The starting design is an antibody Fv that sits on its target, an endolysin glycoside hydrolase, mainly through the third heavy-chain loop, CDR-H3.

Target sequence: MIDIKKYLSALNIDSSWESILKKYLLAYNITKEKDIKMFLAQTSHESLSYKRLEESFKYRPEVLIKVFPKYFKTLEDAKDILSRGDEALANRVYGGRLGNNFDEGYKYRGRGIIQLTGKSNYIYYGKLLNIDLVNNPDWLLERNVAVNVACCYWINRGLLGIDDIRKATKKINGGYNGLEDRIKRYKKIENL

Starting design: VH: QVHLVQSGAEVKEPGSSVTVSCKASGGDFDTMAISWVRQAPGQGLEWMGGIDRLINMVTSAQRFQGRVTFTADESTTTVYMDLSSLRSDDTAVYYCARVDYEPLPPSIGIDPDGLDSWGQGTLVTVSS VL: EIVMTQSPATLSLSSGERATLSCRASRSVGRELAWYQQKPGQAPRLLIYDLPFLATGFSARFAGSGSGTEFTLTISSLQSEDSAIYYCQQYMDLSAWTFGQGTKVEIK

Structure prediction before any mutation:
């Protein structure tokens, strides 16, 4: 397997992640240079260079409207939900969908380096890995679990062999959210 | 703007197999999800499963498991439904339909929004 | 699997009346419920999705409401072109999508 140290450095990922990444990338046969670069660029976007493993609900009201325009139409609505706290906001946008009950949106918020979200995903990947994620969602904050789940997600979603950043982004999140940042991160390692 | 055009009607013998094609135009086939729904004469809609190139999943409804196969040909942007061991109660109009997805920023939660584009339907008649 | 039950089977109303169609799920489907309109000889058309959102091309006379296990489609002033069969469908369970048996709406 190729040396990933230079990619981690360029993406500002702490070197303490190297041994964990090499272990699981090898275990899942994510070993071609293009696949490793795409994986690192995309997961670094999702986790802010592996620094944020848990989704934040701290938004300015005007940013909240831009991120969730379907659910927040006015500044007043955005300020109101933000004043009610993180759980209320998460349940408004994730409750009753992704397999969540109406009060489970916060419980199954994004976690790990791939930001796995939704009760159905926690059940599905928990079963695939024989890890009881649905009852222990915070286990995704542990680095080995985070990398294991991210690699499993990568294989399961058919991301191997995709060298087009737009296509990979759509397969990851269903759209092009964060595309500019994902391209920027990929370009930092593309020619190394 | 996605358009789905299906193959023509078929008459089949019991115990045989049928392949219904669904050619997609418009949209990005590489990330397209196609579901199959059938409707027996005078009856309601019945989901059969489908092939989802966005989430990389092939699903068959339990009642068709072992008899139905879904495939895709990227070079012709065509999805196929193969149903084997046909019986008279498989006589129906077979529809392909696109699954619409809504991205849920900032996460990887992907939520379907129903079947937003439908093919014209293919009548399959199973006779003795 | 999640069983979807619609009522009534047939709804006969005069033009201009309010139509109310019911759909019940055997387990909670949250907001992941769609309504389809199907006219004779045609494929179904998506009408309502991710409650209460109305699909493009339909009049605001159509409104979807409800959550969890109980859902309603309302047509506020029935027009002749609304004569069709209406189906509800849950998509909460990605491995087993299910439809209700349909409600036929007719103008009398």
């Amino acid at each position: 397997m190729i040396d990933i140290k230079k990619y981690l450095s360029a993406l500002n990922i702490d070197s303490s992640w190297e041994s964990i990444l090499k272990k699981y990338l090898l275990a899942y046969n994510i070993t071609k240079e293009k696949d490793i670069k795409m994986f690192l660029a995309q997961t670094s976007h999702e986790s802010l260079s592996y620094k944020r493993l848990e989704e934040s609900f701290k938004y300015r009201p005007e940013v909240l409207i831009k991120v969730f325009p379907k659910y927040f139409k006015t500044l007043e609505d955005a300020k109101d939900i933000l004043s009610r706290g993180d759980e209320a906001l998460a349940n408004r946008v994730y409750g009753g969908r992704l397999g969540n009950n109406f009060d489970e949106g916060y419980k199954y918020r994004g976690r790990g380096i791939i930001q796995l979200t939704g009760k159905s995903n926690y059940i599905y990947y928990g079963k695939l890995l024989n890890i009881d994620l649905v009852n222990n969602p915070d286990w995704l904050l542990e680095r080995n679990v985070a990398v294991n789940v991210a690699c499993c997600y990568w294989i399961n979603r058919g991301l191997l062999g995709i060298d087009d950043i737009r296509k990979a982004t759509k397969k990851i999140n269903g759209g092009y959210n964060g595309l500019e940042d994902r391209i920027k991160r990929y370009k930092k390692i593309e020619n190394l | 703007q996605v358009h789905l055009v299906q193959s023509g009607a078929e008459v089949k013998e019991p115990g045989s197999s049928v392949t219904v094609s669904c050619k997609a135009s418009g949209g990005d086939f590489d990330t397209m999800a196609i579901s199959w729904v059938r409707q027996a004469p005078g009856q309601g809609l019945e989901w059969m499963g489908g092939i989802d190139r966005l989430i990389n999943m092939v699903t068959s409804a339990q009642r068709f498991q072992g008899r139905v196969t879904f495939t895709a040909d990227e070079s012709t942007t065509t999805v196929y439904m193969d149903l084997s061991s046909l019986r008279s109660d498989d006589t129906a109009v077979y529809y392909c339909a696109r699954v619409d997805y809504e991205p849920l920023p900032p996460s990887i939660g992907i939520d379907p929004d129903g079947l937003d584009s439908w093919g014209q339907g293919t009548l399959v008649t199973v006779s003795s | 699997e999640i069983v979807m039950t619609q009522s009534p089977a047939t709804l006969s109303l005069s033009s201009g009346e309010r139509a109310t169609l019911s759909c019940r799920a055997s387990r909670s489907v949250g907001r992941e419920l769609a309504w389809y309109q199907q006219k004779p000889g045609q494929a179904p058309r998506l009408l309502i999705y991710d409650l209460p959102f109305l699909a493009t091309g339909f009049s605001a006379r159509f409104a979807g409401s409800g959550s969890g296990t109980e859902f309603t489609l309302t047509i506020s002033s029935l027009q002749s072109e609304d004569s069709a069969i209406y189906y509800c469908q849950q998509y909460m369970d990605l491995s087993a999508w299910t439809f209700g048996q349909g409600t036929k709406v007719e103008i009398k």

All structures here, and all gains and losses in binding, come from computation rather than measurement. H: and L: mark the binder's heavy and light chains, target residues have no prefix, and numbering is sequential along each chain.

CDR-H3 reaches from target Val67 and Lys70, past Tyr94, Arg97 and Leu98, to the stretch from Ile172 to Asn177. CDR-H1 and CDR-H2 meet Arg157 and the helix bearing Lys167, Lys170 and Lys171, while the light chain covers Lys70 and the loop around Arg97. Each variant is compared with its parent, the best design up to that point.

The first variant, H:Pro106Lys, replaces a CDR-H3 proline that only grazes Glu46, Glu55, Tyr59, Phe68 and Tyr94. It is predicted to be advantageous and becomes the parent. The lysine packs against Val67 and Phe68, and the backbone of H:Leu104 gains a hydrogen bond to Asn177, although H:Glu102 loses its salt bridge to Arg97. Lysine's long hydrocarbon stem probably reaches nonpolar surface that the compact proline could not.

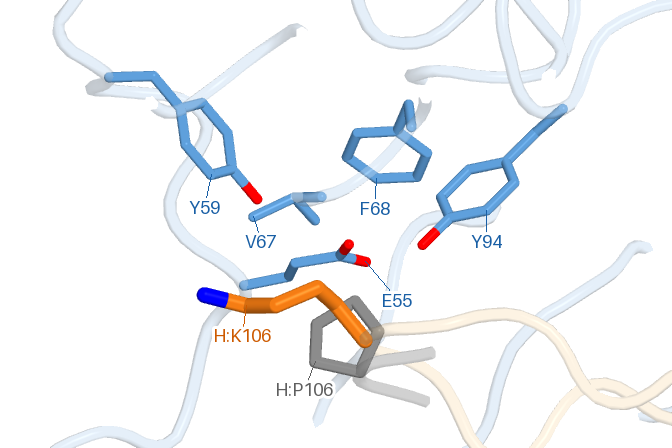
H:Pro106Lys near Val67, Phe68 and Tyr94, with the old side chain gray, the new one orange and target residues blue. Only one of the repeated predictions is pictured each time, with dashes for its possible hydrogen bonds; only those that persist from model to model count as bonds in the text.

In CDR-L2, L:Phe53Ile changes a ring that rests on Lys70. The substitution is predicted to be tolerated, with no real gain, so the parent stays. Isoleucine rests on the same lysine, suggesting that this contact does not need an aromatic ring.

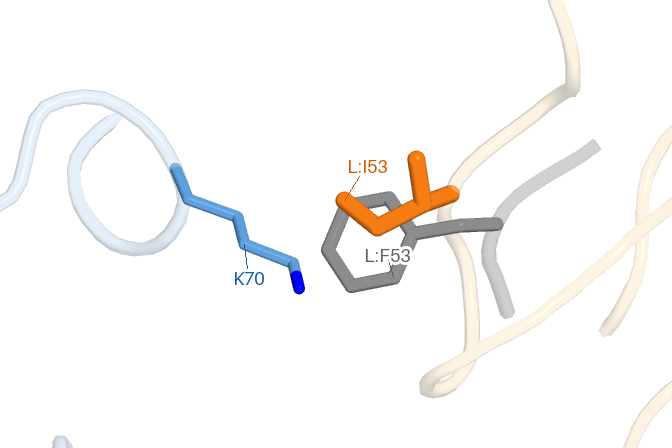
L:Phe53Ile beside Lys70.

H:Pro105Val + L:Asp50His alters a proline lying against Val67 and Phe68 and an aspartate that forms salt bridges with Lys70 and Arg97. The pair is predicted to be damaging and is dropped. Valine keeps only the Val67 contact. Histidine hydrogen-bonds to Tyr71 and touches Arg97, but the aspartate's salt bridges are gone. Lost packing and lost charge pairing are both plausible causes.

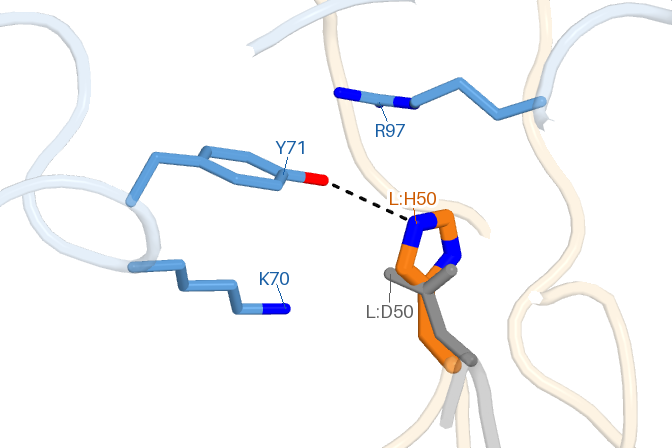
L:Asp50His with Lys70, Tyr71 and Arg97.

H:Pro105Thr changes that proline on Val67 and Phe68 by itself. This is predicted to be severely damaging. Threonine touches Val67 and hydrogen-bonds to its backbone but leaves Phe68, and H:Ile110 comes away from Asn173 and Gly174. Proline restricts the backbone, so it may hold the loop in a shape that serves several contacts at once.

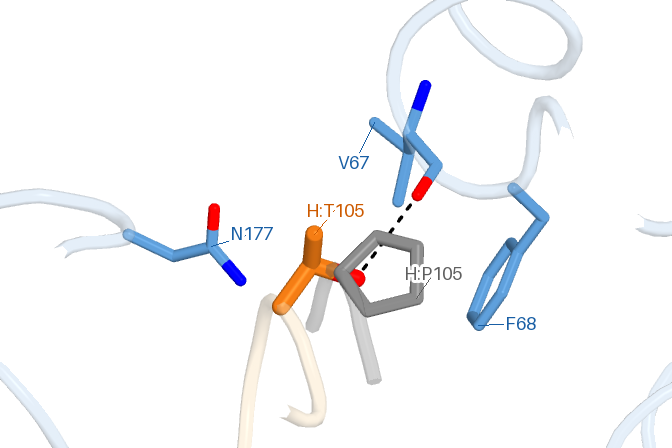
H:Pro105Thr with Val67, Phe68 and Asn177.

H:Ile55Leu + H:Asp111Glu involves a CDR-H2 isoleucine packed on Arg157 and a CDR-H3 aspartate that, in the parent, lies against Leu98. Predicted to be advantageous, the pair is carried forward. The leucine only brushes Asn156 and Arg157, while the glutamate packs on Arg97 and hydrogen-bonds to the Leu98 backbone. Glutamate's extra reach is an attractive explanation, but neither substitution is tested alone.

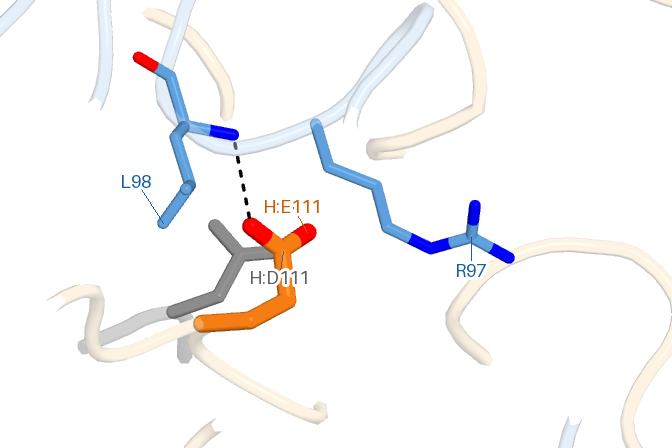
H:Asp111Glu with Arg97 and Leu98.

H:Leu104Ile reshapes a side chain that packs on Tyr94 and Leu98, at a position whose backbone bonds to Asn177. The swap is predicted to be advantageous and joins the parent. Isoleucine keeps the same partners, so its contacts do not explain the gain. Branching closer to the backbone might steady the loop.

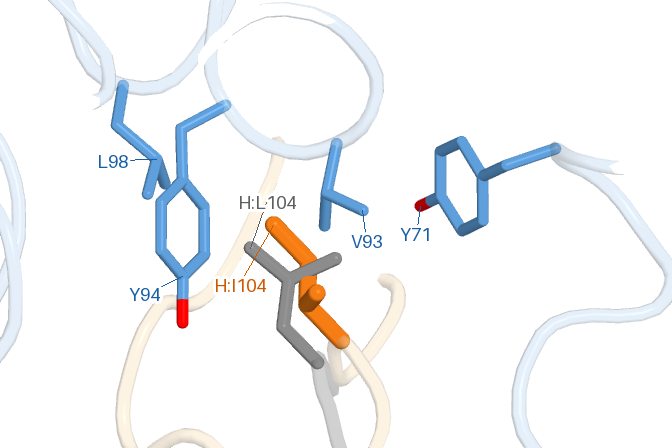
H:Leu104Ile among Tyr71, Val93, Tyr94 and Leu98.

H:Leu54Ile makes the same exchange in CDR-H2, where leucine packs on Lys170 and Gly174 and its backbone bonds to Arg157. Here it is predicted to be damaging, and leucine stays. The backbone bond survives, but the packing disappears. Leucine branches farther out, which seems to place its methyl groups where this surface needs them. Isomers need not be interchangeable at an interface.

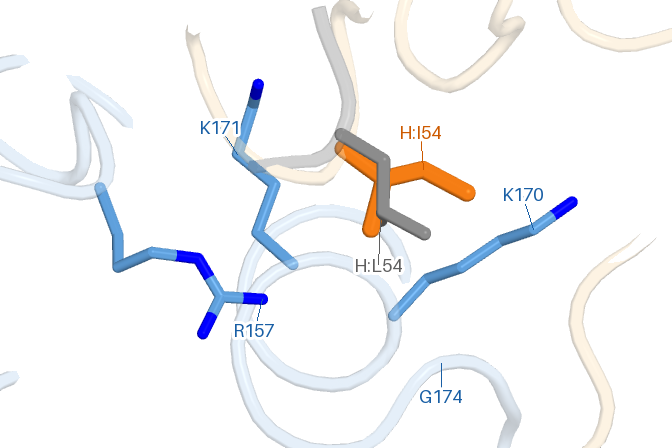
H:Leu54Ile with Arg157, Lys170, Lys171 and Gly174.

H:Pro105Thr returns on the current parent, whose proline still sits on Val67 and Phe68. Once more it is predicted to be severely damaging. This time threonine shifts to Tyr94 and takes over the backbone bond to Asn177 from H:Ile104, while H:Lys106 loses Phe68. The two threonine models differ, yet both disturb neighboring residues, supporting the idea that proline organizes the loop.

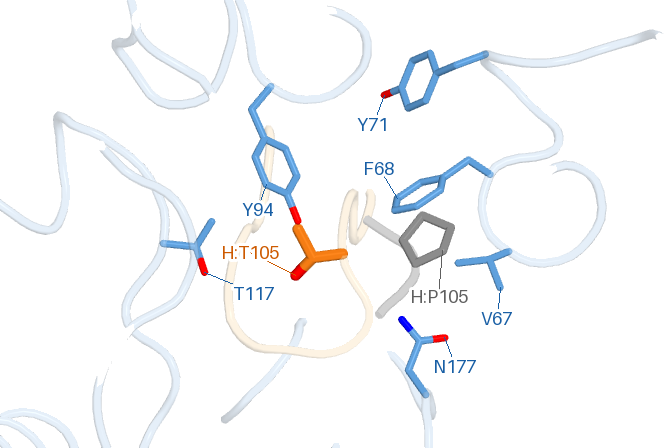
H:Pro105Thr with Val67, Phe68, Tyr94 and Asn177.

H:Gly109Ala + L:Met92Ser combines a CDR-H3 glycine in faint contact with Leu98, Thr117 and Asn173 and a CDR-L3 methionine packed on Gly99 and Asn100. Together they are predicted to be neutral, and neither is kept. Alanine's methyl group settles against Leu98 and Thr117, while serine gives up the methionine's packing and just skims Ser120. A gain and a loss may cancel, or both may matter little.

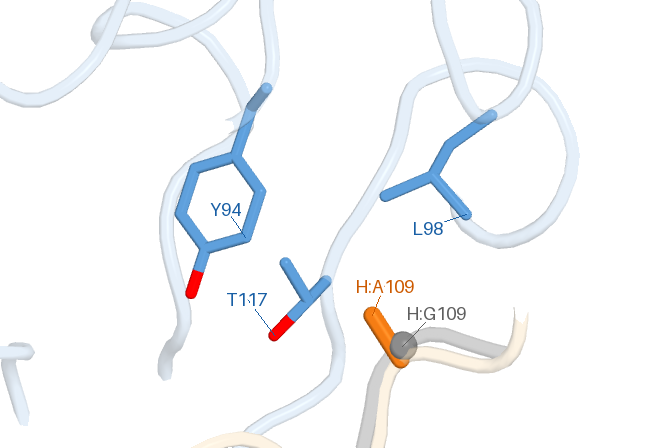
H:Gly109Ala with Tyr94, Leu98 and Thr117.

H:Pro103Lys replaces the CDR-H3 proline that lies over Gly174 and Gly175. The variant is predicted to be damaging and is set aside. Lysine keeps those contacts and adds Asn173 and Asn177, so touching more residues is not enough. The cost may lie in lost rigidity, or in bringing positive charge to a lysine-rich region.

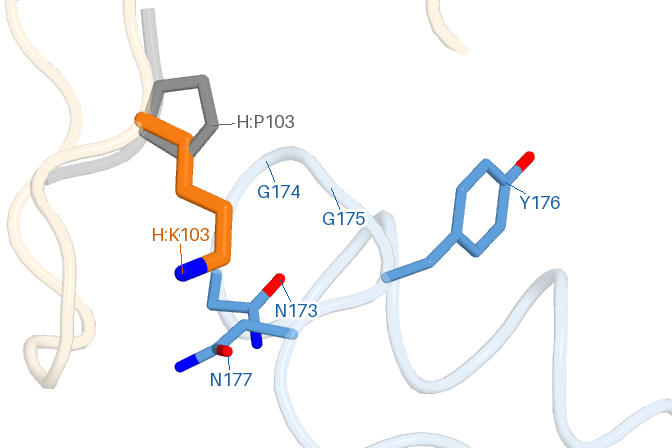
H:Pro103Lys along the stretch from Asn173 to Asn177.

H:Asn56Tyr changes a CDR-H2 asparagine that hydrogen-bonds to the Asn156 backbone and leans on Arg157. Tyrosine is predicted to be tolerated without improving on the parent, so asparagine remains. The ring spreads over Asn156, Arg157 and Gly158, and that broader packing perhaps offsets the lost hydrogen bond.

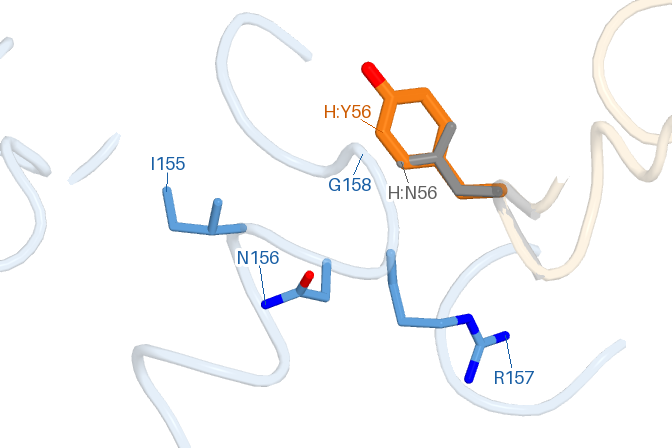
H:Asn56Tyr with Asn156, Arg157 and Gly158.

H:Leu54Val + L:Met92Asn shortens both the leucine on Lys170 and Gly174 and the methionine on Gly99 and Asn100. The combination is predicted to be damaging and is discarded. Like isoleucine, valine retains only the backbone bond to Arg157. Asparagine makes only glancing contact, and H:Arg53 loses its backbone bond to Lys171. This fits a preference for leucine at H:54, though the light-chain substitution may share the cost.

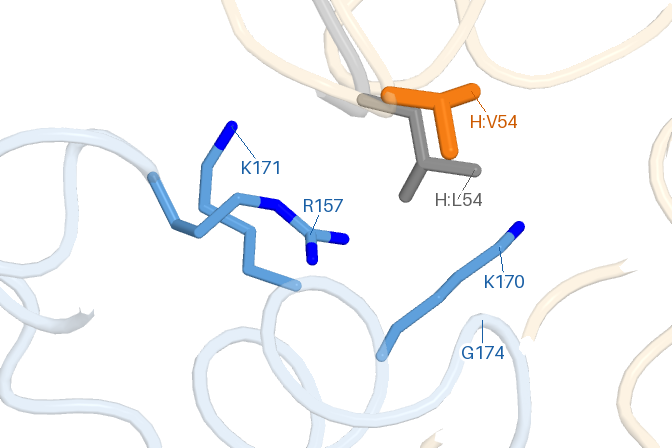
H:Leu54Val with Arg157, Lys170, Lys171 and Gly174.

H:Asp30Ser + H:Leu54Tyr changes that leucine along with a CDR-H1 aspartate that forms a salt bridge with Lys167 and a backbone bond to Lys171. The pair is predicted to be severely damaging. The model settles on no reliable binding arrangement, so new contacts cannot be described. Either the missing charge or the bulky ring could be responsible.

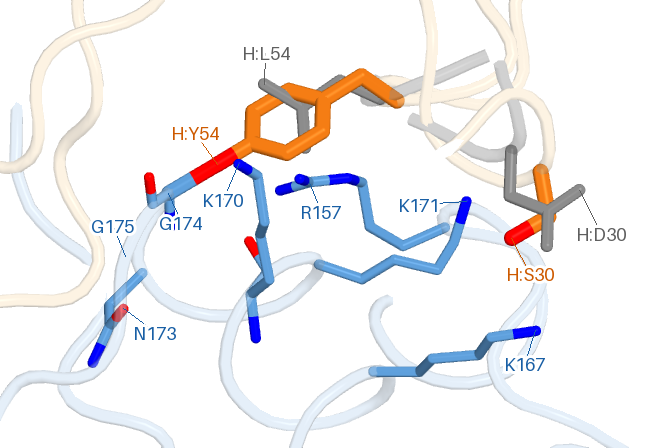
H:Asp30Ser + H:Leu54Tyr with Arg157, Lys167, Lys170, Lys171 and Gly174.

H:Leu54Tyr + H:Ile110Met replaces the leucine on Lys170 and Gly174 and the CDR-H3 isoleucine on Asn173 and Gly174. This variant, too, is predicted to be severely damaging, and its placement is again uncertain. Tyrosine is common to both pairs, suggesting that it is too large for this spot, although it is never tested alone.

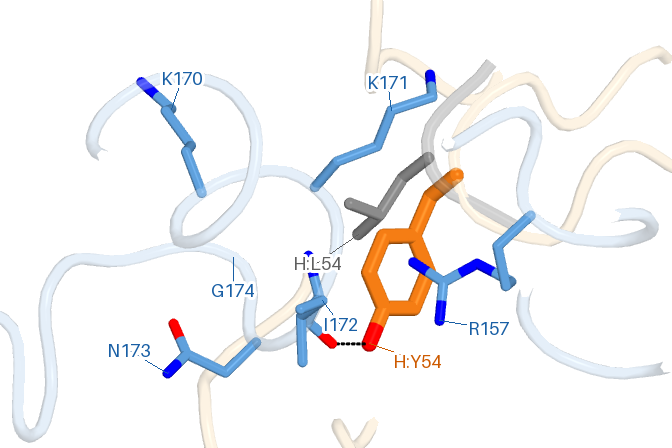
H:Leu54Tyr with Arg157 and the stretch from Lys170 to Gly174.

H:Gly109Ala + L:Pro52Asp revisits the glycine that grazes Leu98, Thr117 and Asn173, alongside a CDR-L2 proline with no consistent target contact. The pair is predicted to be advantageous and is kept. Alanine again packs on Leu98 and Thr117, while the aspartate makes no lasting contact. Elsewhere, H:Asp28 gains a salt bridge to Lys170 and H:Glu111 loses its bond to Leu98. Alanine may fill a small gap, and aspartate may adjust its loop or complement the target's nearby positive charge, but their contributions cannot be separated.

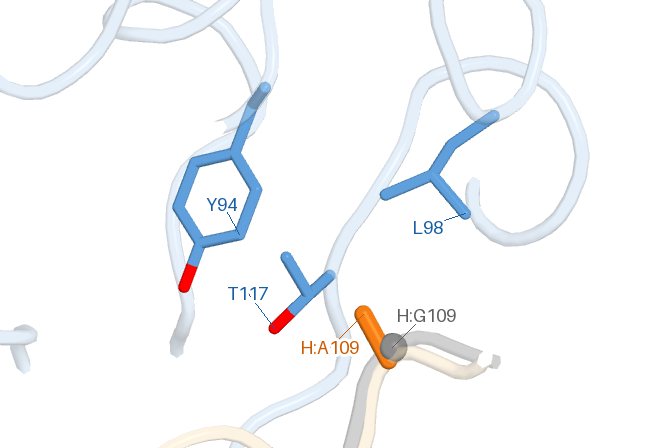
H:Gly109Ala with Tyr94, Leu98 and Thr117.

That variant is the best overall, carrying H:Ile55Leu + H:Leu104Ile + H:Pro106Lys + H:Gly109Ala + H:Asp111Glu + L:Pro52Asp. Its interface is modelled with confidence, and its predicted binding is far better than that of the starting design.

Final design: VH: QVHLVQSGAEVKEPGSSVTVSCKASGGDFDTMAISWVRQAPGQGLEWMGGIDRLLNMVTSAQRFQGRVTFTADESTTTVYMDLSSLRSDDTAVYYCARVDYEPIPKSIAIEPDGLDSWGQGTLVTVSS VL: EIVMTQSPATLSLSSGERATLSCRASRSVGRELAWYQQKPGQAPRLLIYDLDFLATGFSARFAGSGSGTEFTLTISSLQSEDSAIYYCQQYMDLSAWTFGQGTKVEIK

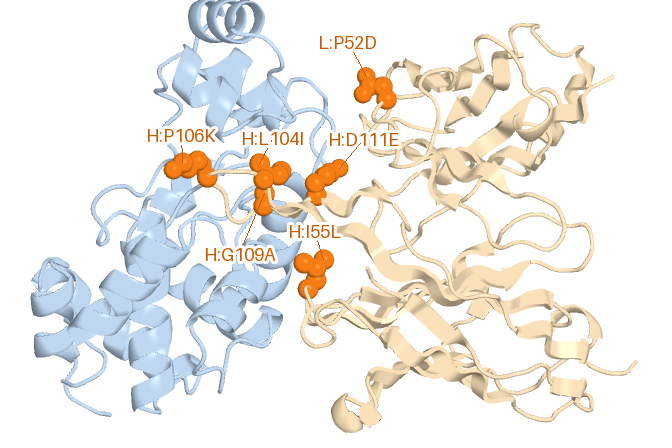
The final complex, with the target pale blue, the binder pale orange and side chains that differ from the start as orange spheres.

Against this target, the predictions favor a well-shaped CDR-H3 that supplies close nonpolar packing. That means proline at H:103 over Gly174 and Gly175, isoleucine at H:104 on Tyr94, and proline at H:105 followed by a long lysine at H:106 on Val67 and Phe68. The best design also places a small alanine at H:109 against Leu98 and Thr117, and retains isoleucines at H:108, near Tyr153 and Ile172, and at H:110, on Asn173 and Gly174. In CDR-H2, leucine is the preferred residue at H:54, beside Gly174.

Around this core, the favored designs meet positive target residues with acids: H:Asp28 at Lys170, H:Asp30 at Lys167, H:Glu102 and L:Asp50 at Lys70, and L:Asp50 and H:Glu111 at Arg97, though none of these is tested alone. L:53 accepts an aliphatic side chain in place of its ring, and H:56 accepts a ring. The predictions argue against replacing the prolines at H:103 and H:105, against early-branching or bulky residues at H:54 and, more tentatively, against removing the acids that pair with the target's lysines and arginine.